The starting design is an antibody Fv that sits across a DUF3846 domain-containing protein from Lachnospiraceae. Its heavy chain (HC) meets a strand and a helix, while its light chain (LC) covers the end of that helix and nearby loops. All structures and outcomes here are computed, not measured.

Target: MIALFLDMENDEVRIVTVNGLQNYCRLIGCDCIEIVNREIRGKRYDIICDDEGLLKAEPQVSAVNGRGEAMLVGNLIICGEADADGNETSLAEEDIIHIRQSILILPTINNPSFHHILCFTEY

Starting design: VH: QVQLQQWGAGLLKPSETLSLTCAVYGGMSISDFWSWIRQPPGKGLEWIGEILYSGFANYNPSLKSRVTISVDTSKNQFSLKLSSVTAADTAVYYCAREKQKIGSIYFGNWGQGTLVTVSS VL: DVVMTQSPLSLPVTPGEPASISCRSSQSPPNSLLQNGLDWYLQKPGQSPQLLIYLISNRFSGVPDRFSGSGSGTDFTLKISRVEAEDVGVYYCMQYLGNQFTFGQGTKVEIK

The predicted pose of the binder on its target:
């Protein structure tokens, strides 16, 4: 399926083709992923993330809500909502533009070890 | 190392169609967007539109009715057509590569520019 | 639509002296904790534009450290600590907002 990959380590946004749990874990960089459904500018998407991300020593915030509150950490894979069989679906190309508009910065101050560039997603 | 080189006709009459091509050396990624940007003489920069490797295009609303951007992935080229030109379309036209950073999208690589003059 | 307003539009400078260019965006961030990105470009005479600063304050590869960017909210500044003759040209701020790329009007920096 076609998805959008937010690479927090390399500070990049990429279009990727993913085909199951092995690809999810490799891109996210963890052994256990979580899938959450979120609304971004009025459209709902499934977001694949690290299930244990908040338990790690230095979680890097990658998604916030409309009030700027931290919601997700680490690398993200953004794809279409699950179908009737529970399988994630491809993004349409219009969704790539729609999501791209929602990536902002959450500036960090007072602690250089937590100075991160953050991805904003609204729900 | 991505490099852009552009070409096309530099002199047009009113009502003709502007046609420019940009060649991409170093390859076109499926993740890259490719833009056209113009600069009327003595004026600032205006973004025209962008295209994804897949052929999906997005345009400046002020030009959308007259502009078409296309990609030829077999040649690593993308092109601009602007229909029904007038003297107001006289500008230097640039192709550019977009870099997709988290929180920023910027034009990291630019073509050399092509002056297109529309006679009055 | 997003409007990017630069000040000044013309900036005559003496080599070795500092220079400062302001850019204001008409589009506020969604809240006080979030920030929109902003980039700075230089177009030297007879050349294509080149990236100087991205994400408000990050110097692009090869850009001298006399260039620095800052800002928050809707107000941004490019500073040149000691202007050199090779710094002449037109400086543009730019944002990607509202599914469009919008440039400021440009600031022409020239040696007086």
């Amino acid at each position: 399926m076609i998805a959008l990959f937010l690479d927090m380590e390399n500070d990049e946004v990429r279009i990727v083709t993913v085909n199951g749990l092995q690809n999810y874990c490799r891109l996210i960089g963890c052994d256990c992923i979580e899938i959450v459904n979120r609304e971004i500018r009025g459209k709902r998407y499934d977001i694949i993330c690290d299930d244990e991300g908040l338990l790690k020593a230095e979680p890097q915030v990658s998604a916030v809500n409309g009030r700027g509150e931290a919601m997700l950490v680490g690398n993200l894979i953004i794809c279409g909502e699950a179908d009737a069989d529970g399988n994630e679906t491809s993004l349409a190309e219009e969704d790539i533009i729609h999501i791209r508009q929602s990536i902002l910065i959450l500036p960090t101050i007072n602690n250089p070890s937590f100075h991160h560039i953050l991805c904003f997603t609204e729900y | 190392q991505v490099q852009l080189q552009q070409w096309g006709a530099g002199l047009l009459k009113p009502s003709e169609t502007l046609s420019l091509t940009c060649a991409v050396y170093g390859g076109m990624s499926i993740s890259d967007f490719w833009s056209w940007i113009r600069q009327p003489p003595g004026k600032g920069l205006e973004w025209i539109g962008e295209i994804l490797y897949s052929g999906f295009a997005n345009y400046n609303p002020s030009l959308k009715s007259r502009v078409t951007i296309s990609v030829d992935t077999s040649k690593n080229q993308f092109s601009l057509k602007l229909s029904s030109v007038t003297a107001a379309d006289t500008a230097v036209y640039y192709c550019a590569r977009e870099k997709q950073k988290i929180g920023s999208i910027y034009f990291g690589n630019w073509g050399q520019g092509t002056l297109v003059t529309v006679s009055s | 639509d997003v409007v990017m307003t630069q000040s000044p539009l013309s900036l005559p400078v003496t080599p070795g002296e500092p220079a400062s260019i302001s850019c204001r965006s008409s589009q506020s961030p969604p809240n006080s904790l979030l920030q929109n990105g902003l980039d700075w470009y230089l177009q030297k005479p007879g050349q294509s534009p080149q990236l100087l600063i991205y994400l408000i304050s990050n110097r692009f590869s090869g850009v001298p450290d006399r260039f620095s960017g800052s800002g928050s909210g809707t107000d941004f500044t490019l500073k040149i600590s000691r202007v050199e003759a090779e710094d002449v040209g037109v400086y543009y701020c730019m944002q990607y907002l509202g599914n469009q790329f919008t440039f400021g009007q440009g600031t022409k920096v020239e040696i007086k």

Numbering runs sequentially along each chain, and residues without HC or LC belong to the target. HC E50 and HC E98 form salt bridges with R100, HC CDR3 follows the strand from D11 to V13, and LC CDR1 lies along L104 to P107.

Is HC I102->G + LC G98->D expected to strengthen binding? No, it is predicted to weaken it greatly. HC I102 rests against L6, M8 and I117, while LC G98 grazes Q101. The mutant has no reliable pose, so its contacts are unknown. Losing the hydrophobic side chain may be costly in this setting, but neither substitution is tested alone.

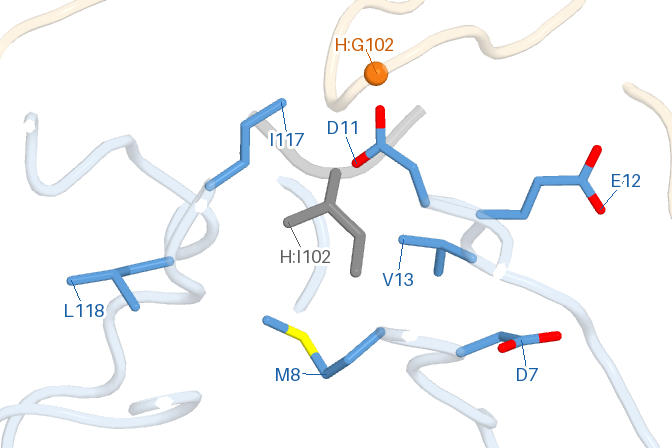
HC I102->G on the earlier pose, with the old side chain gray, the new residue orange and target residues including M8, D11 and I117 blue. Only one of the repeated predictions is pictured each time, with dashes for its possible hydrogen bonds; a bond that most other predictions lack is treated as absent in the text.

Does HC I102->R + LC L55->Q tighten or loosen the modelled complex? It loosens it sharply, leaving no dependable placement. Arginine would bring a long, charged chain toward L6 and M8, and glutamine would replace a hydrophobic partner of I105 with a polar one.

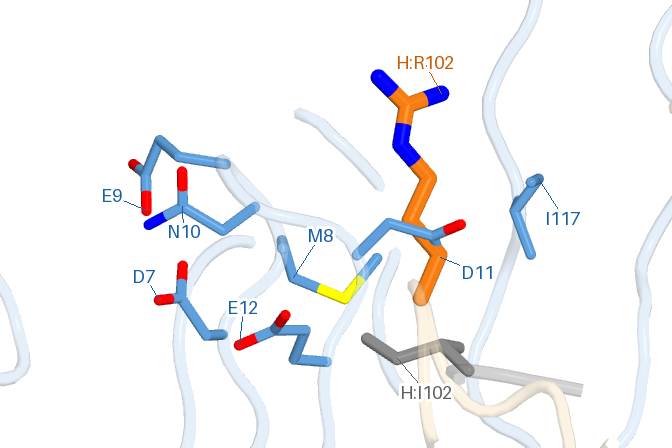
HC I102->R on the earlier pose, near M8, D11 and E12.

What does HC S54->A + HC F56->D mean for binding? Much reduced binding is predicted, with an uncertain pose. Alanine lacks the hydroxyl that hydrogen-bonds to E93. Aspartate replaces a ring lying on E93, E94 and I97 with a charge those glutamates probably repel.

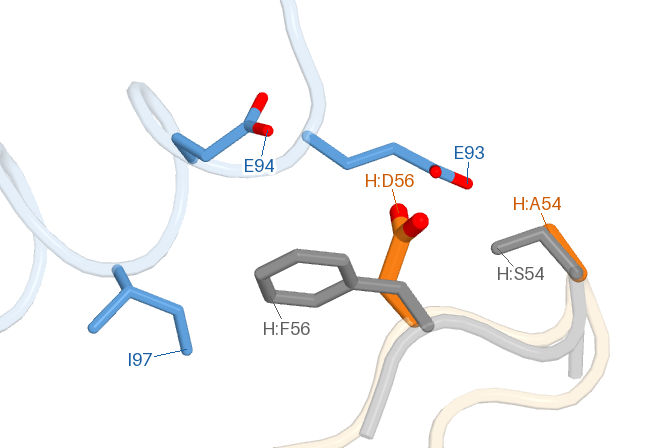
HC S54->A + HC F56->D on the earlier pose, beside E93, E94 and I97.

Which is predicted to bind more strongly, HC F56->Y + HC K99->H + HC I102->V or the running best? The running best, by a wide computed margin. Histidine would probably give up the salt bridge to E12, valine would shorten the reach toward I117, and tyrosine would add a hydroxyl near E93 and E94. Without a trustworthy pose, the cause stays open.

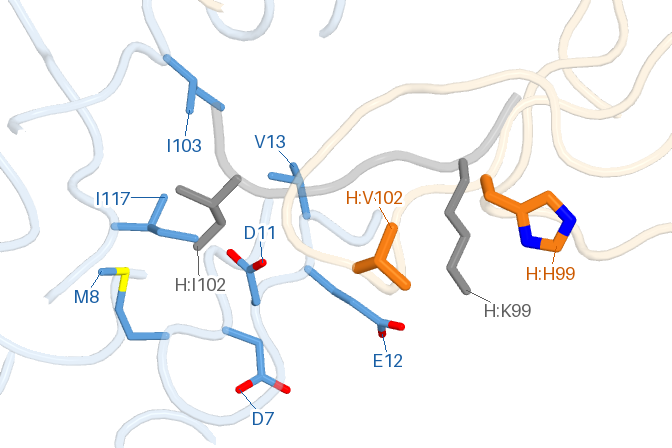
HC K99->H + HC I102->V on the earlier pose, near E12, V13 and I117.

Is HC F56->Y + LC Q35->Y + LC G37->A likely to improve predicted binding? No, it is expected to make it far worse, and no clear pose emerges. LC Q35 bonds to the backbone of I105 and leans on P107, while LC G37 brushes I105. A rigid ring at LC 35 might disturb that pairing, though the tyrosine facing the helix could also contribute.

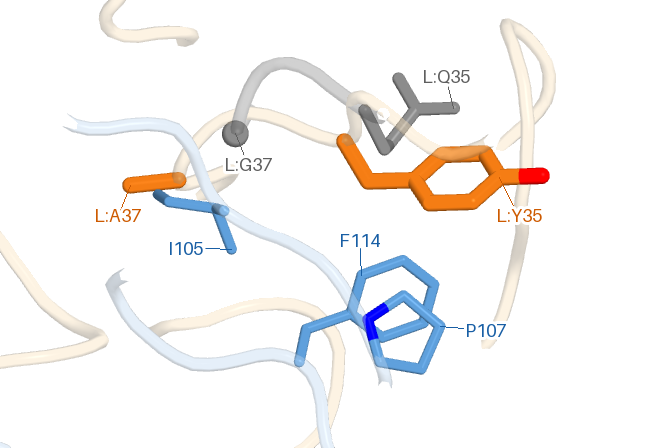
LC Q35->Y + LC G37->A beside I105, P107 and F114.

In the model, does HC E50->Q + HC K101->N + HC I105->Y tighten or loosen the complex? It loosens it so much that the placement is uncertain. Neutral glutamine cannot keep the salt bridge to R100, and tyrosine may crowd that same arginine where HC I105 touches it. Asparagine also shortens the side chain resting on D11.

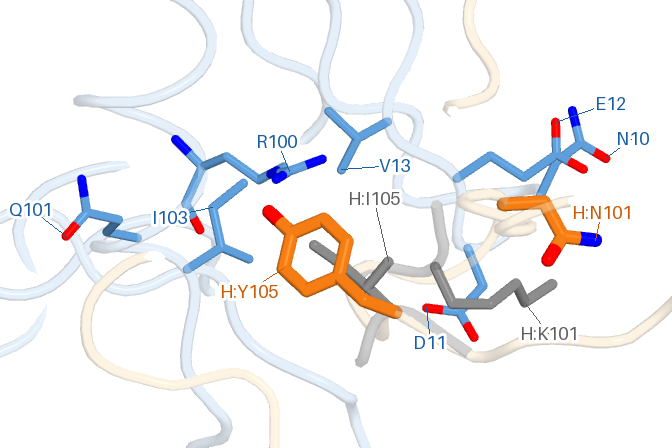
HC K101->N + HC I105->Y on the earlier pose, near D11 and R100.

How does HC S31->P + HC L52->M + LC L33->V affect binding? Predicted binding falls steeply, with no settled pose. HC S31 touches R14 and hydrogen-bonds to the I15 backbone, a bond proline could not donate. The other substitutions reshape a contact with I15 and a glancing one near R67 and G68.

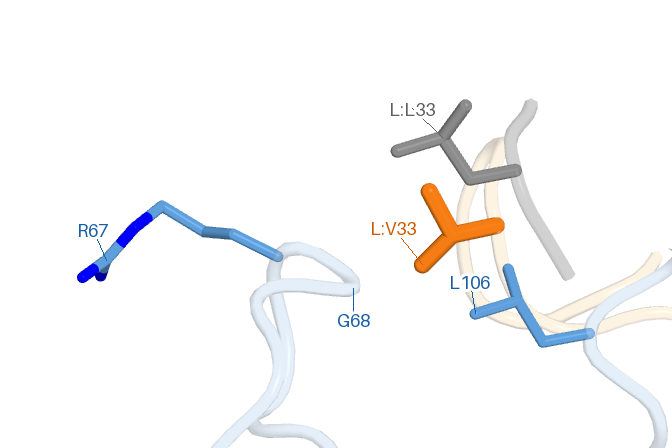
LC L33->V on the earlier pose, beside R67, G68 and L106.

How does HC F33->I + HC I102->G + LC N58->K rank against the running best? The mutant is predicted to be stronger, and it replaces the starting design as the running best. LC K58 forms a salt bridge with D11, where asparagine had no lasting contact. HC G102 sheds the side-chain packing but keeps the backbone bond to D11. HC I33 only grazes I15 and R100, while HC L52 shifts from I15 onto the helix, including I96 and I97, which the phenylalanine used to cover. The HC K99 bridge to E12 is lost. Glycine at HC 102 also appeared in a losing mutant, so its effect may depend on the accompanying substitutions.

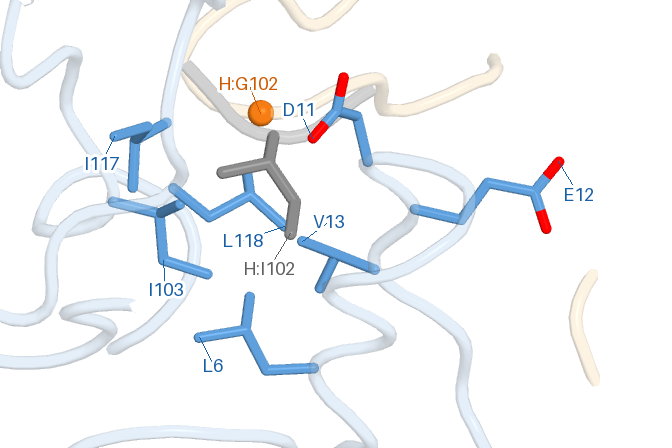
HC I102->G near L6, D11 and I117.

Is HC S31->V + HC G103->R + LC L34->I expected to strengthen binding? No, it is predicted to weaken it severely, and the pose is unresolved. Valine lacks the hydroxyl that bonds to I15, and arginine adds bulk beside I103 and L104. Isoleucine's branching may also fit poorly where LC L34 nestles among V64, L104, L106 and C119.

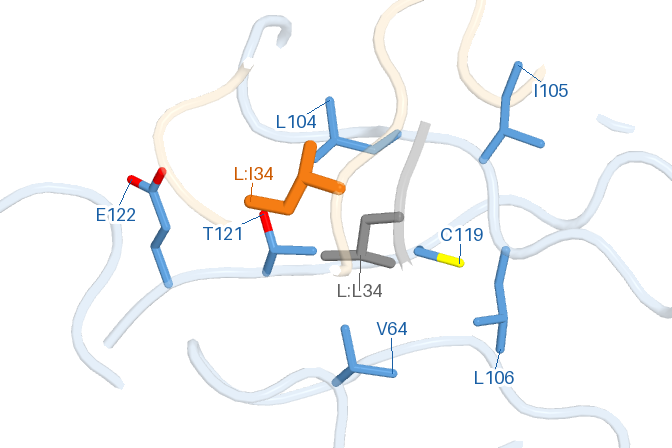
LC L34->I on the earlier pose, among V64, L104, L106 and C119.

Is the modelled complex tighter or looser with HC G102->Y + HC G103->W? Far looser, with no reliable arrangement. HC G102 bonds to the D11 backbone and HC G103 skims I103 to I105, so large rings at both positions may keep the loop from seating.

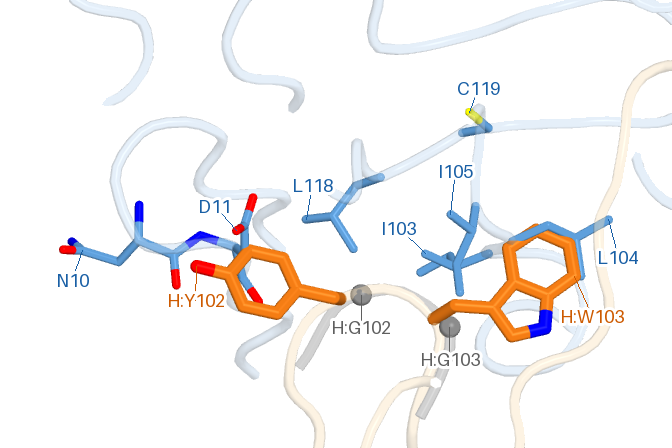
HC G102->Y + HC G103->W on the earlier pose, near D11, I103 and L104.

What follows from HC N58->D + HC Q100->I + LC N31->D? Much weaker binding is expected, and the mutant cannot be placed with confidence. Isoleucine would forfeit the HC Q100 side-chain bond to the R100 backbone. Aspartate likewise cannot stand in for LC N31 as a donor to the G66 backbone. HC N58 only brushes I97.

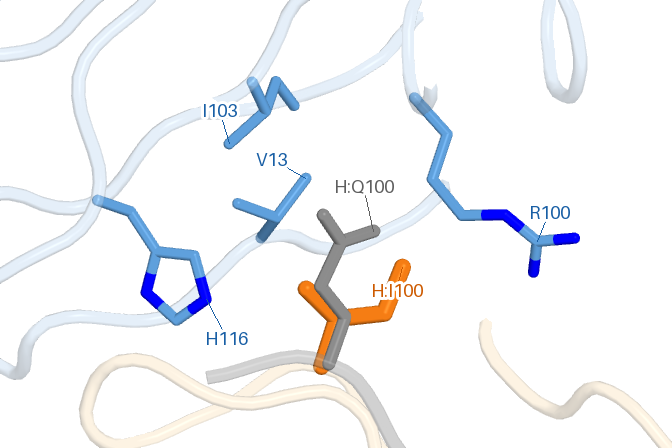
HC Q100->I beside V13, R100 and I103.

Which is expected to hold the target better, HC F56->Y + HC G103->R + LC L55->I or the running best? The running best is predicted to be far stronger. HC Y56 still lies on E93 and E94, LC I55 still meets I105, and HC R103 now presses on I103 to I105. However, HC Q100 loses its bond to R100, and LC CDR1 loses contact with V64 and G68. The arginine may gain its contacts by displacing its neighbours.

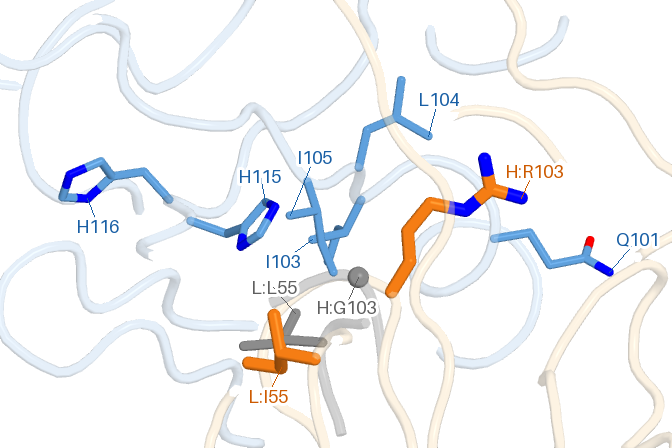
HC G103->R + LC L55->I near I103, L104 and I105.

Is HC Y106->F + LC G37->P predicted to strengthen binding? Yes, and both substitutions carry forward. Where glycine grazed I105, proline's nonpolar ring rests on L104 and may stiffen the loop. HC 106 has no lasting target contact before or after. The gain comes despite some losses, including the HC Q100 backbone bond to V13.

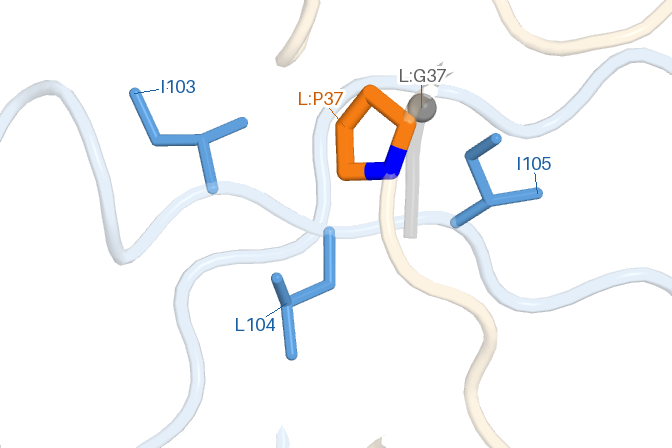
LC G37->P beside I103, L104 and I105.

Does HC W34->F + HC G103->A + LC G98->D tighten or loosen the modelled complex? It tightens it, and this mutant becomes the running best. Alanine's methyl settles against I103 and L104, plausibly filling a small hydrophobic gap left by glycine. LC D98 keeps its backbone bond to Q101, and HC 34 still has no steady contact. Elsewhere, HC Q100 regains its bond to V13 and HC I30 meets I2. No single substitution can take the credit.

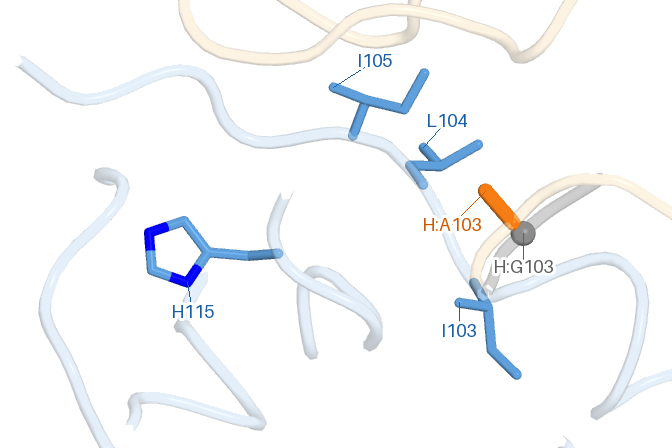
HC G103->A beside I103, L104 and I105.

What does HC I30->V + HC F56->R + LC I56->F do to binding? Predicted binding drops heavily, and no clear pose remains. The original side chains lie on I2, the E93 and E94 pair, and I105, respectively. Arginine looks suited to those glutamates, but any attraction may be outweighed by disrupted packing.

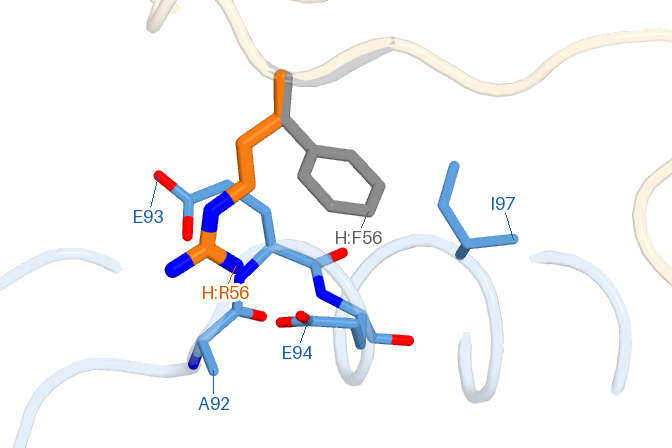
HC F56->R on the earlier pose, near E93, E94 and I97.

How does HC I30->K + HC E98->W compare with the running best? It is predicted to be far weaker, with an uncertain placement. Lysine would put a charge against hydrophobic I2, while tryptophan would replace a salt bridge to R100 with a bulky neutral ring.

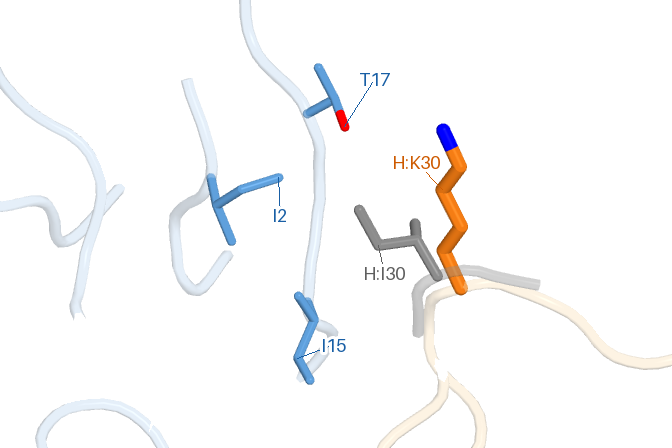
HC I30->K on the earlier pose, near I2, I15 and T17.

Is HC F56->V + HC A103->I + LC N99->D predicted to strengthen binding? No, the modelled complex is much weaker, and the pose is unreliable. Valine offers less surface to E93 and E94, and isoleucine may overfill the space beside I103 and L104. Aspartate also changes an amide that hydrogen-bonds to Q101.

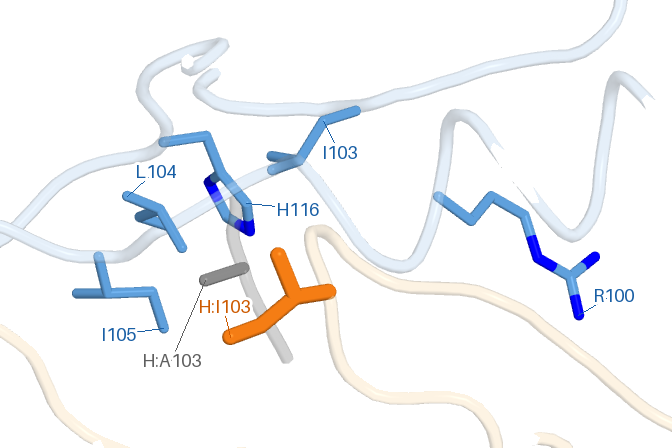
HC A103->I near R100, I103 and L104.

The overall best is predicted to bind far better than the start. It carries HC F33->I + HC W34->F + HC I102->G + HC G103->A + HC Y106->F + LC G37->P + LC N58->K + LC G98->D. In its confidently modelled interface, HC K101 forms a salt bridge with E12, and LC K58 rests on F114 instead of pairing with D11.

Final design: VH: QVQLQQWGAGLLKPSETLSLTCAVYGGMSISDIFSWIRQPPGKGLEWIGEILYSGFANYNPSLKSRVTISVDTSKNQFSLKLSSVTAADTAVYYCAREKQKGASIFFGNWGQGTLVTVSS VL: DVVMTQSPLSLPVTPGEPASISCRSSQSPPNSLLQNPLDWYLQKPGQSPQLLIYLISKRFSGVPDRFSGSGSGTDFTLKISRVEAEDVGVYYCMQYLDNQFTFGQGTKVEIK

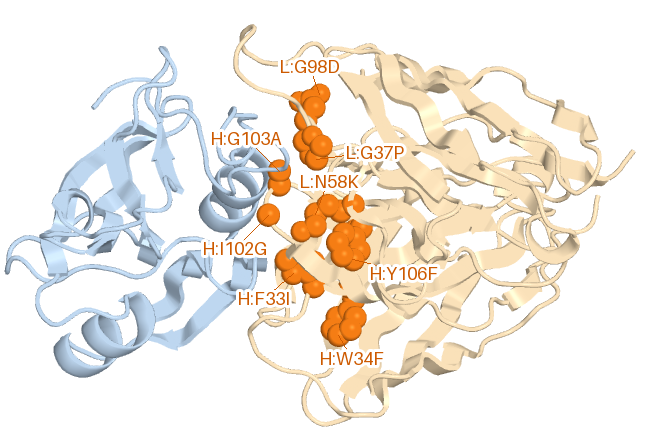
The final complex, with the target pale blue, the binder pale orange and side chains that differ from the start as orange spheres.

The predictions favor a binder that surrounds R100, with acids at HC 50 and HC 98, aliphatic packing from HC I33 and HC I105, and hydrogen bonds from HC Q100 and LC Y96. They favor backbone pairing with D11, V13 and I105, and hydrophobic side chains at LC 30, LC 34, LC 55 and LC 56 over L104 to L106. Small polar residues at HC 31, HC 54, LC 31 and LC 99 complete the edges.

Glycine at HC 102 and alanine at HC 103 suit the final context. The changes to avoid appear to be bulk at HC 103, loss of the acids around R100 and replacement of HC F56. Because every mutant combines substitutions, each of these preferences remains an inference.